Mutating a helical minibinder against a DUF503 protein

The site on this DUF503 domain-containing protein from Calditrichota posed a problem of mixed chemistry. Its β-strands presented small and aliphatic side chains, with polar and acidic groups among them and on the adjoining loops. A binder had to cover nonpolar surface without stranding those groups away from water or a partner.

Target sequence: MKMTVGLLAIEIIIPQSGSLKDKRMVINHIKDRLQGKFNVSVAEVGYQEKWQRAQVAIAQVSADRNYVEKTLHKIFRLSDDEHQFEIITYEFEYI

The starting design was an 85-residue minibinder that met the site with two helices.

Starting sequence: DRDRDRDRRRKRIRFDALKELFANTLRTALKNAEDADESEEAAAFVLFFGERLFERYFGDDDAEEMERVRDAFLRVFERILAEHR

Computed backbone of the complex, before any changes:
Amino acid sequence: MKMTVGLLAIEIIIPQSGSLKDKRMVINHIKDRLQGKFNVSVAEVGYQEKWQRAQVAIAQVSADRNYVEKTLHKIFRLSDDEHQFEIITYEFEYI
Amino acid sequence: DRDRDRDRRRKRIRFDALKELFANTLRTALKNAEDADESEEAAAFVLFFGERLFERYFGDDDAEEMERVRDAFLRVFERILAEHR
Repeated sequence: MKMTVGLLAIEIIIPQSGSLKDKRMVINHIKDRLQGKFNVSVAEVGYQEKWQRAQVAIAQVSADRNYVEKTLHKIFRLSDDEHQFEIITYEFEYI
Repeated sequence: DRDRDRDRRRKRIRFDALKELFANTLRTALKNAEDADESEEAAAFVLFFGERLFERYFGDDDAEEMERVRDAFLRVFERILAEHR
């Protein structure tokens, strides 16, 4: 059986955040929206102590590599269009 | 001392987040599998993904910490497999 895991790793800045509570609300909204629309796993994996920065990892596993690529690219485009945060860096990795 | 405690807390928070990402990915892979053979193949593949995750975010050369992280991932892996046997 062939499996693919795709990882979209992004670093974001949250200009409107003035506290860890503000950031947590933005991060939870991101997680809820992405996990609600797509069959993906999402976690904040870095800069947990920063009010206005976060590293977010999005992973999807499927037997269909094209589906994984299409899903993660769509997630990137949706995230890049968001006004609550700005993507500073990003990386796609497929295994 | 105070710097060591803050650093240890940061690593724990990151570690917990990575365990959650790994666990959810594994659950999804097992849910998508159609039989026991596919479940075993999916689980082994996701375990490999877990090793890549910890390497990516815990790429320090502290061998003791890396071994502890690997053991914790294996514990999560086995717990989830037991839930889906």

All complexes were modeled, and every binding outcome was a prediction drawn from them, not a measurement. A script chose the mutations. Each design was built on and compared with the best one so far, called the reference, and mutation names always denote binder residues.

Design 1. In the T28N+E41Q variant, predicted binding was about as strong as in the reference. On helix 1, T28 had rested against target V61, whereas N28 hydrogen-bonded to target S41. On helix 2, E41 had bonded to the backbone of target M1, and Q41 kept only a packing contact with that residue. Binder N24 also gained a backbone hydrogen bond with target S41, and binder V46 reached target V61. Gains and losses may have canceled, and the starting design remained the reference.

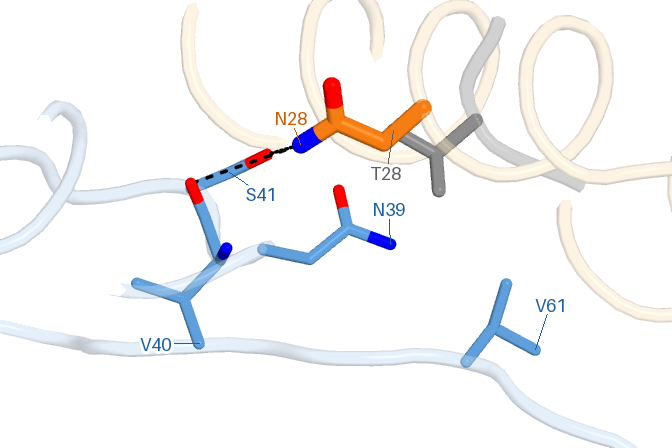
T28N near target N39, S41 and V61, with the old side chain gray, the new one orange and target residues blue. The close-ups each come from a single predicted structure, whose polar contacts are dashed; the discussion ignores those that don't recur across predictions.

Design 2. Against the target, R14F+L21Q made for a far worse predicted binder, with no reliable placement in the complex. Both positions lay on helix 1. R14 had only grazed target V45 and Q48, but L21 had been seated on target S41, V42 and A43 and against A59. Putting an amide on that largely nonpolar patch seemed the likelier problem, since it would give up water with few partners in return. The pair was discarded without the two effects being separated.

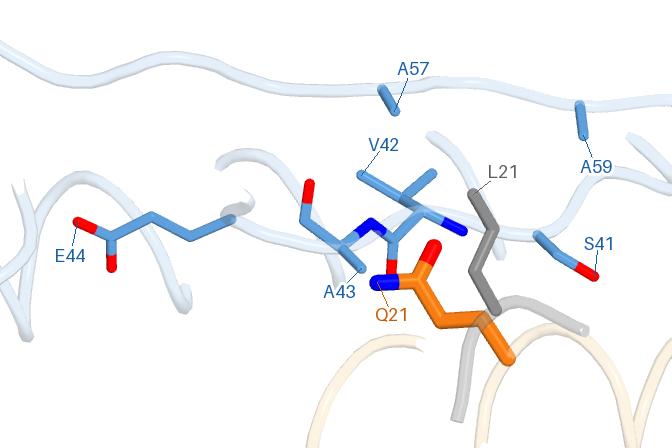
L21Q laid onto the reference pose, with target S41, V42, A43 and A59.

Design 3. As a result of E41M+Y57M, much predicted affinity was lost, and the binder could not be positioned with confidence. Methionine at 41 lacked the carboxylate that had accepted a hydrogen bond from the backbone of target M1. Further along helix 2, a flexible chain replaced the ring of Y57, which had covered target V45. Either change could have loosened the helix's hold, and neither was kept.

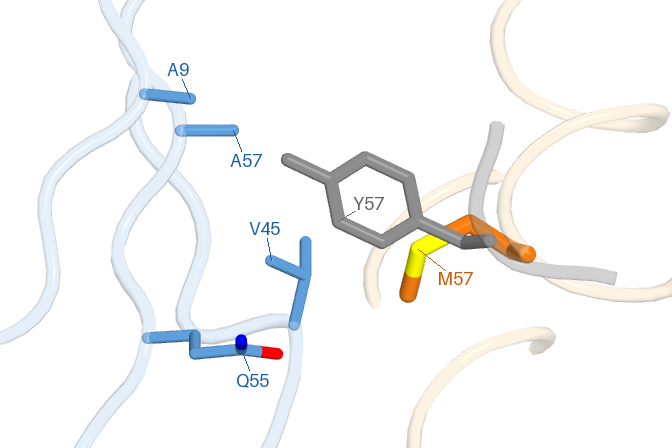
Y57M laid onto the reference pose, with target A9, V45, Q55 and A57.

Design 4. Introduced into the binder, T25I+E41L severely compromised predicted affinity and left the binding mode uncertain. T25, on helix 1, had made a backbone hydrogen bond with target S41 and touched target V61. Isoleucine added bulk there, while leucine removed the polar group facing target M1. A nonpolar residue at 41 had now accompanied two large losses, whereas glutamine had been tolerated. That suggested a preference for polarity, though the partner mutations clouded the inference. The reference stood.

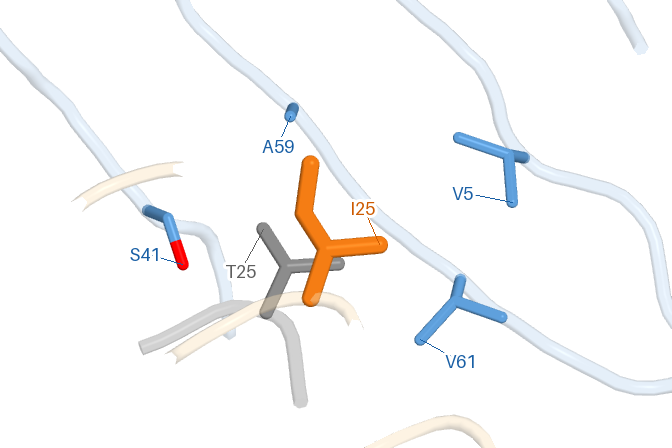
T25I with target V5, S41, A59 and V61.

Design 5. Benchmarked against the reference, the R56K+Y57N variant ranked far lower for predicted binding, and no dependable complex emerged. R56, on helix 2, had lain across target L7 and formed salt bridges with target E91 and E93. Lysine preserved that charge, but asparagine was a short, polar substitute for the ring over target V45. With design 3, this pointed tentatively to a need for an aromatic residue at 57. Both mutations were dropped.

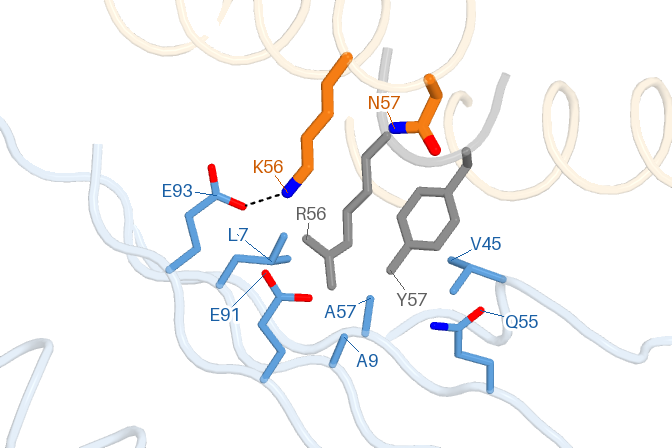
R56K+Y57N with target L7, V45, E91 and E93.

Design 6. In the F45L+R56E variant, the modeled association was weaker than in the reference. On helix 2, L45 touched the same target residues as F45 had, namely M3, T4, V5 and I95. E56, however, placed a negative charge beside target E91 and E93, where arginine had formed salt bridges. Repulsion was the probable cause, and new contacts from binder A17 to target V45 and binder F49 to target I95 did not make up the loss. The pair was set aside.

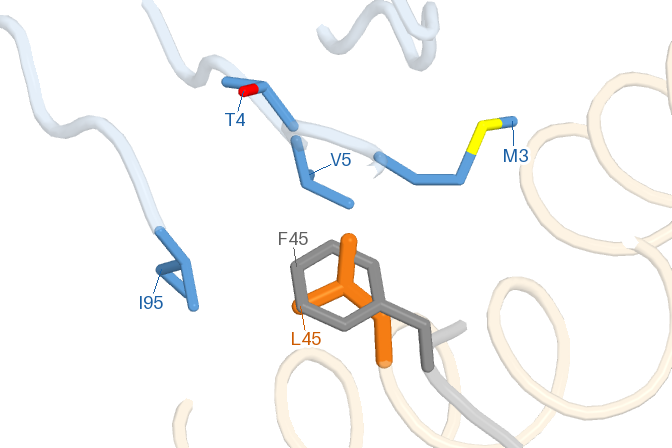
F45L with target M3, T4, V5 and I95.

Design 7. R10K+A29K made for a much poorer binder in the prediction, one without a credible docked arrangement. On helix 1, R10 had formed a salt bridge with target E49, which lysine could in principle retain. A29 had held its methyl group against target V61, where a long, charged side chain could have been crowded and poorly hydrated. That made A29K the stronger suspect, although it was not tested alone. Neither mutation was retained.

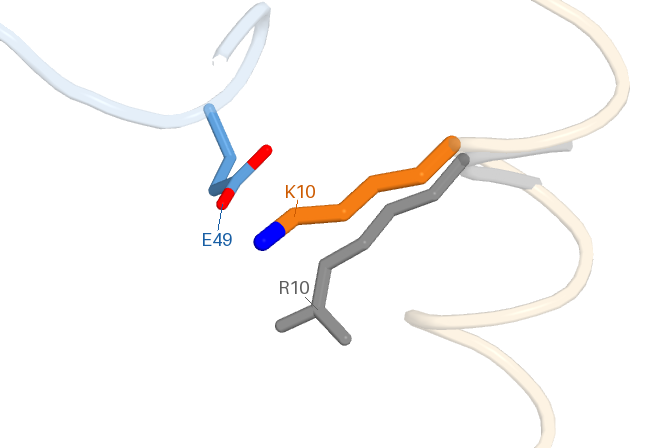
R10K laid onto the reference pose, with target E49.

Design 8. With N24S+T28N, predicted affinity toward the target was gained. N24 had hardly reached target S41, but the shorter S24 hydrogen-bonded to it. N28, one turn along helix 1, did likewise in place of the threonine's contact with target V61. Small polar groups appeared to suit this hydroxyl, even though binder L21 lost touch with target A59. T28N had brought no net gain in design 1, which hinted at a role for S24, but E41Q complicated that comparison. This design became the reference.

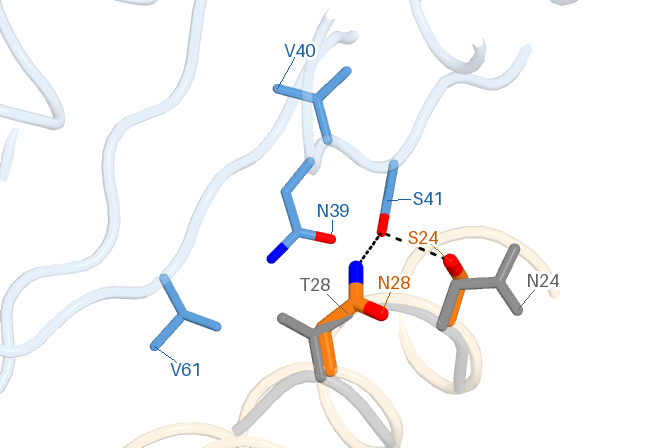
N24S+T28N with target N39, V40, S41 and V61.

Design 9. The mutations I13Q+F49V compromised computed affinity. Q13, on helix 1, still leaned on target Q48, as isoleucine had. On helix 2, F49 had spanned target V5 and A59, while the smaller V49 touched V5 and I95 and no longer reached A59. Thinner coverage of the nonpolar strands was a plausible explanation, though the added polarity at 13 could also have contributed. Design 8 remained the reference.

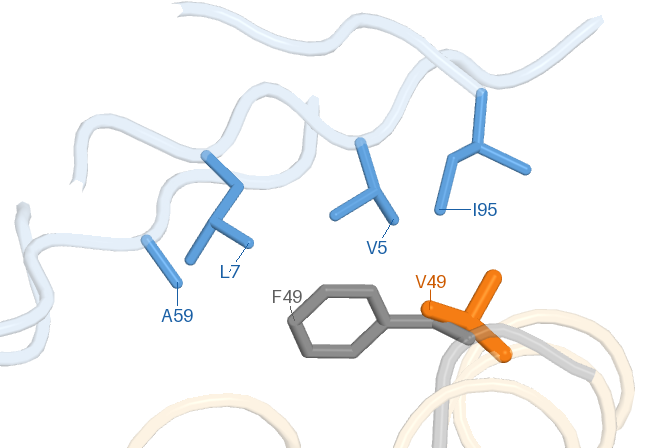
F49V with target V5, L7, A59 and I95.

Design 10. Set against the reference, the L21W+F49L variant ranked far lower for modeled binding and had no trustworthy orientation on the target. Both mutations preserved hydrophobicity but changed shape. Tryptophan may have been too large for the space L21 occupied over target S41, V42 and A43, while leucine removed the ring that had bridged target V5 and A59. The extra bulk at one position evidently did not compensate for trimming the other, and the pair was discarded.

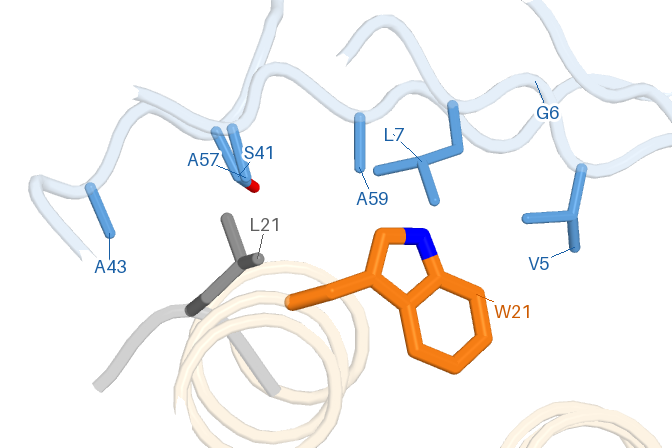
L21W with target L7, S41, A43, A57 and A59.

Design 11. In the R14E+L21F variant, binding was predicted to be about as strong as in the reference. E14 remained marginal, just brushing target Q48. F21 kept the leucine's contacts and extended to target L7, A57, I58 and A59, so the patch could accommodate a phenyl ring. Binder S24 and N32 gained hydrogen bonds with target S41 and N39, respectively, and binder F49 reached target L7. However, binder T25 slipped off target V61, and binder F45 left target T4 and V5. The ring seemed to redistribute packing more than improve it, and the reference was unchanged.

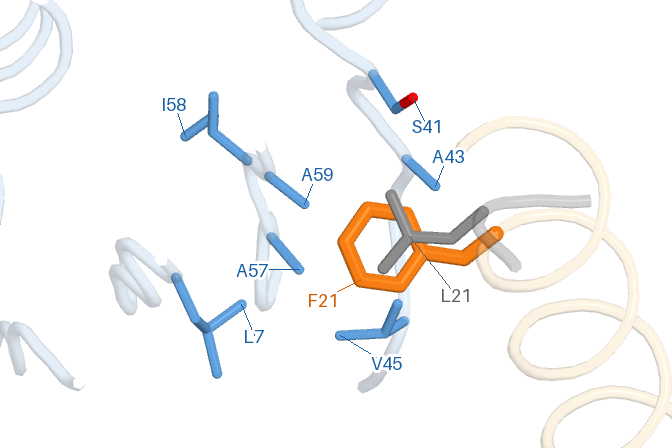
L21F with target L7, S41, A43, A57, I58 and A59.

Design 12. Against the target, L21E+R56Y yielded a far worse computed binder, whose position could not be resolved. Glutamate brought a charge to the leucine's seat on target S41, V42 and A43, where burial would be costly. Tyrosine removed the positive charge that had paired with target E91 and E93. Each change echoed an earlier loss, in designs 2 and 6 respectively, and neither was carried forward.

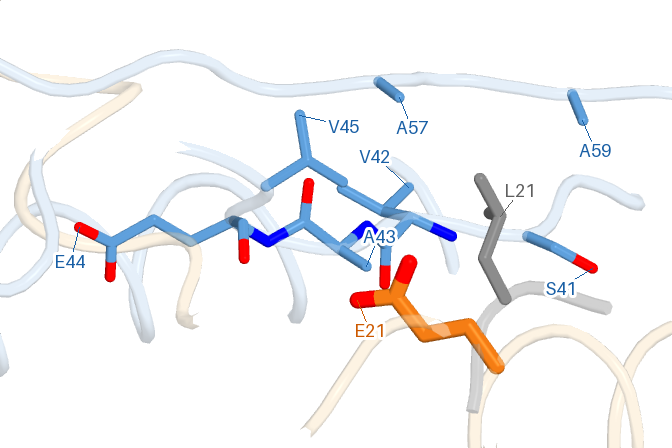
L21E laid onto the reference pose, with target S41, V42, A43, E44 and A59.

Design 13. As a result of I13L+F45L, predicted affinity rose by a large margin. L13 kept the contact with target Q48 and added a backbone hydrogen bond to it. L45 again covered target M3, T4, V5 and I95. Nearby on helix 2, binder F49 gained target L7 and I95, and binder L53 also met L7. The smaller residue at 45 may have let the helix settle closer, and leucine generally suits a helix better than isoleucine does. The credit could not be divided, but the result supported blaming R56E for the loss in design 6. This design became the reference.

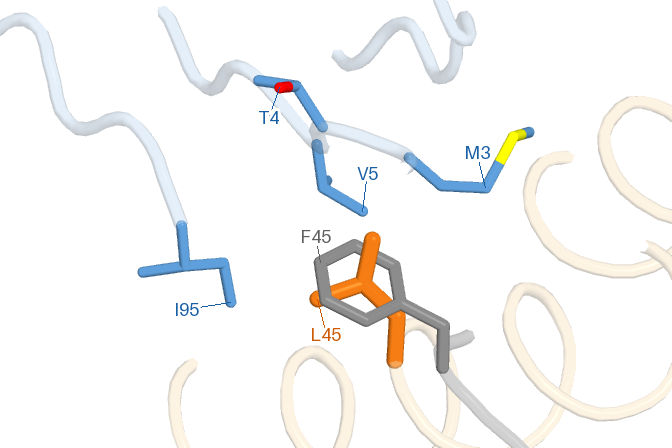
F45L with target M3, T4, V5 and I95.

Design 14. Introduced together, L13Y+T25I roughly conserved predicted affinity. Y13 lost the hydrogen bond to target Q48 and scarcely met that residue. T25 had by now only skimmed the strands, whereas I25 lay against target V5, S41, A59, Q60 and V61. That gain may have been offset as binder A17, N28 and F49 lost their respective contacts with target V45, S41 and L7. Tolerance of I25 here shifted suspicion in design 4 toward E41L, although the backgrounds differed. The reference was retained.

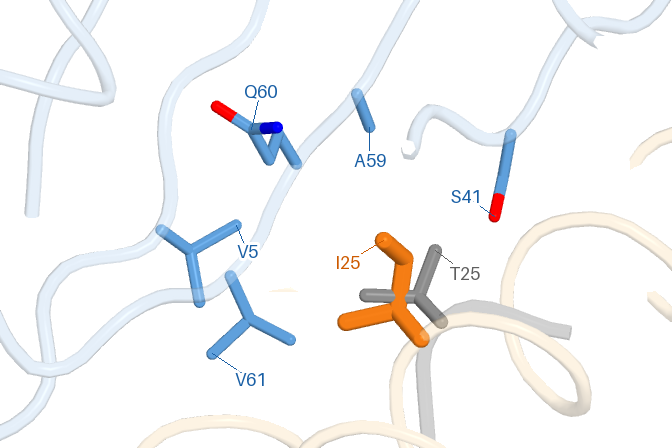
T25I with target V5, S41, A59, Q60 and V61.

Design 15. Benchmarked against the reference, the T25V+R56K variant ranked about equally for predicted binding. V25, with a methyl in place of the hydroxyl, settled against target V5 and V61, while binder N28 lost its hydrogen bond to target S41. K56 kept the contact with target L7 and the salt bridge to E91, but not the one to E93. A positive charge on a long chain seemed sufficient, which made Y57N the likelier cause of the loss in design 5. Neither mutation was adopted.

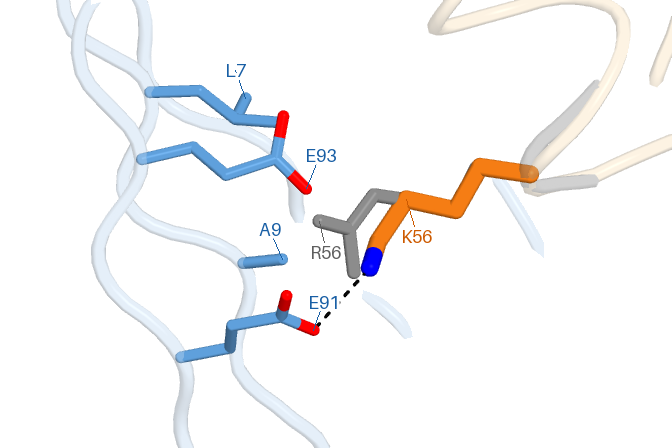
R56K with target L7, E91 and E93.

Design 16. In the R14Q+N32L variant, the modeled interaction was stronger than in the reference. R14 had been peripheral, but Q14 hydrogen-bonded to the backbone of target V45. Near the end of helix 1, N32 had only brushed target N39 and V61, whereas L32 nestled against target M3, V61 and S62. Binder E34 also reached target M1. Two underused positions had found chemically suitable partners, which apparently outweighed losing the hydrogen bonds from binder L13 to target Q48 and binder N28 to target S41. Both mutations entered the new reference.

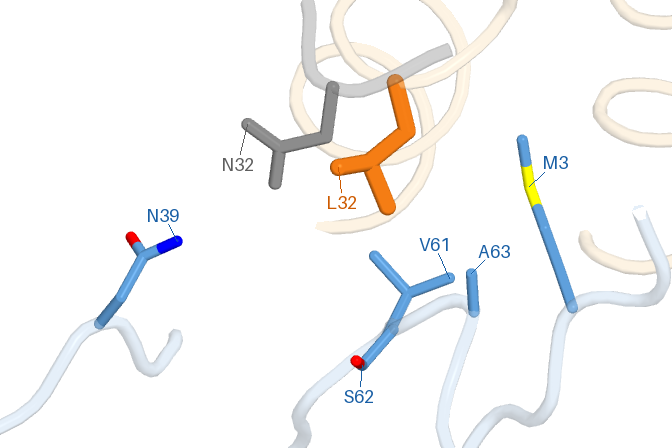
N32L with target M3, N39, V61 and S62.

Design 17. L21N+S24T made for a much worse predicted binder, and the modeling did not settle on a convincing complex. Asparagine resembled leucine in size but placed an amide over target S41, V42 and A43. Threonine kept the hydroxyl with which S24 had bonded to target S41, though its extra methyl could have interfered. Every design with an amide or acid at 21 had fared very badly, so L21N was the more probable cause. The pair was dropped.

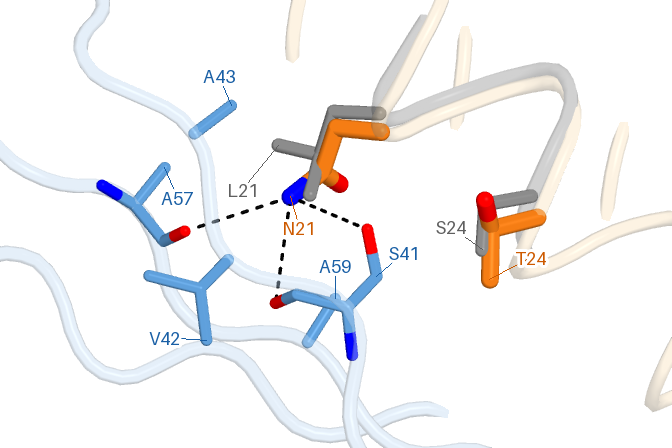
L21N+S24T with target S41, V42, A43 and A59.

Design 18. With T25V+Y57F, predicted affinity was neither clearly gained nor lost. V25 again met target V5 and V61. F57 kept the tyrosine's contact with target V45 and added target A9, Q55 and A57, while binder F49 lost target L7. Together with designs 3 and 5, this suggested that the ring mattered at 57 and its hydroxyl was dispensable. The added contacts brought no evident benefit, and the reference stayed.

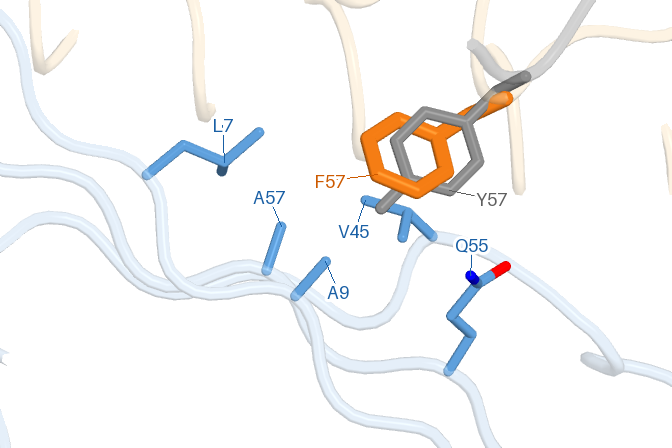
Y57F with target A9, V45, Q55 and A57.

The best overall was design 16, which carried I13L+R14Q+N24S+T28N+N32L+F45L. Its predicted binding was far better than that of the starting design, and its interface was modeled with confidence.

Final sequence: DRDRDRDRRRKRLQFDALKELFASTLRNALKLAEDADESEEAAALVLFFGERLFERYFGDDDAEEMERVRDAFLRVFERILAEHR

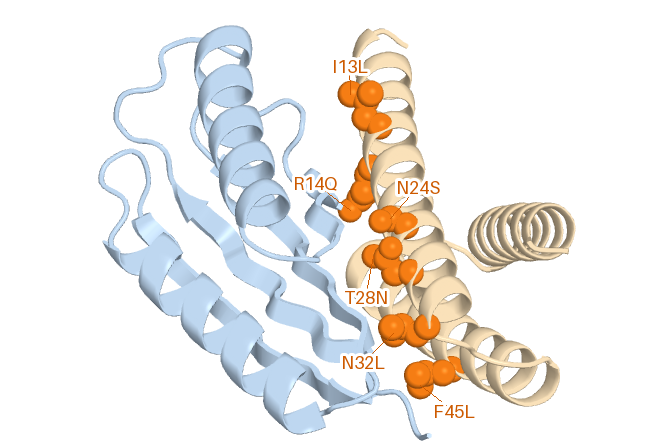
The final complex, with the target pale blue, the binder pale orange and side chains that differ from the start as orange spheres.

Because mutations came in pairs, the preferences at single positions remained inferences. The predictions favored a continuous nonpolar surface across the target's strands. On the binder, this meant leucine or phenylalanine at 21 over target S41 to A43, leucine at 32 by target M3 and V61, leucine at 45 and phenylalanine at 49 around target V5 and I95, and an aromatic ring at 57 over target V45. Leucine at 13 against target Q48 belonged to the largest gain, while position 25 accepted threonine, valine or isoleucine in the later designs.

Around that surface, the predictions favored matched polar groups: serine at binder position 24 for target S41, glutamine at 14 for the backbone of target V45, and arginine or lysine at 56 for the acidic patch at target E91 and E93. They disfavored an amide, an acid or tryptophan at 21, smaller side chains at 49, and loss of the positive charge at 56 or the ring at 57. Less certainly, they argued against lysine at 29 and nonpolar residues at 41. Additional contacts alone did not ensure better predicted binding, particularly when others were lost along the way.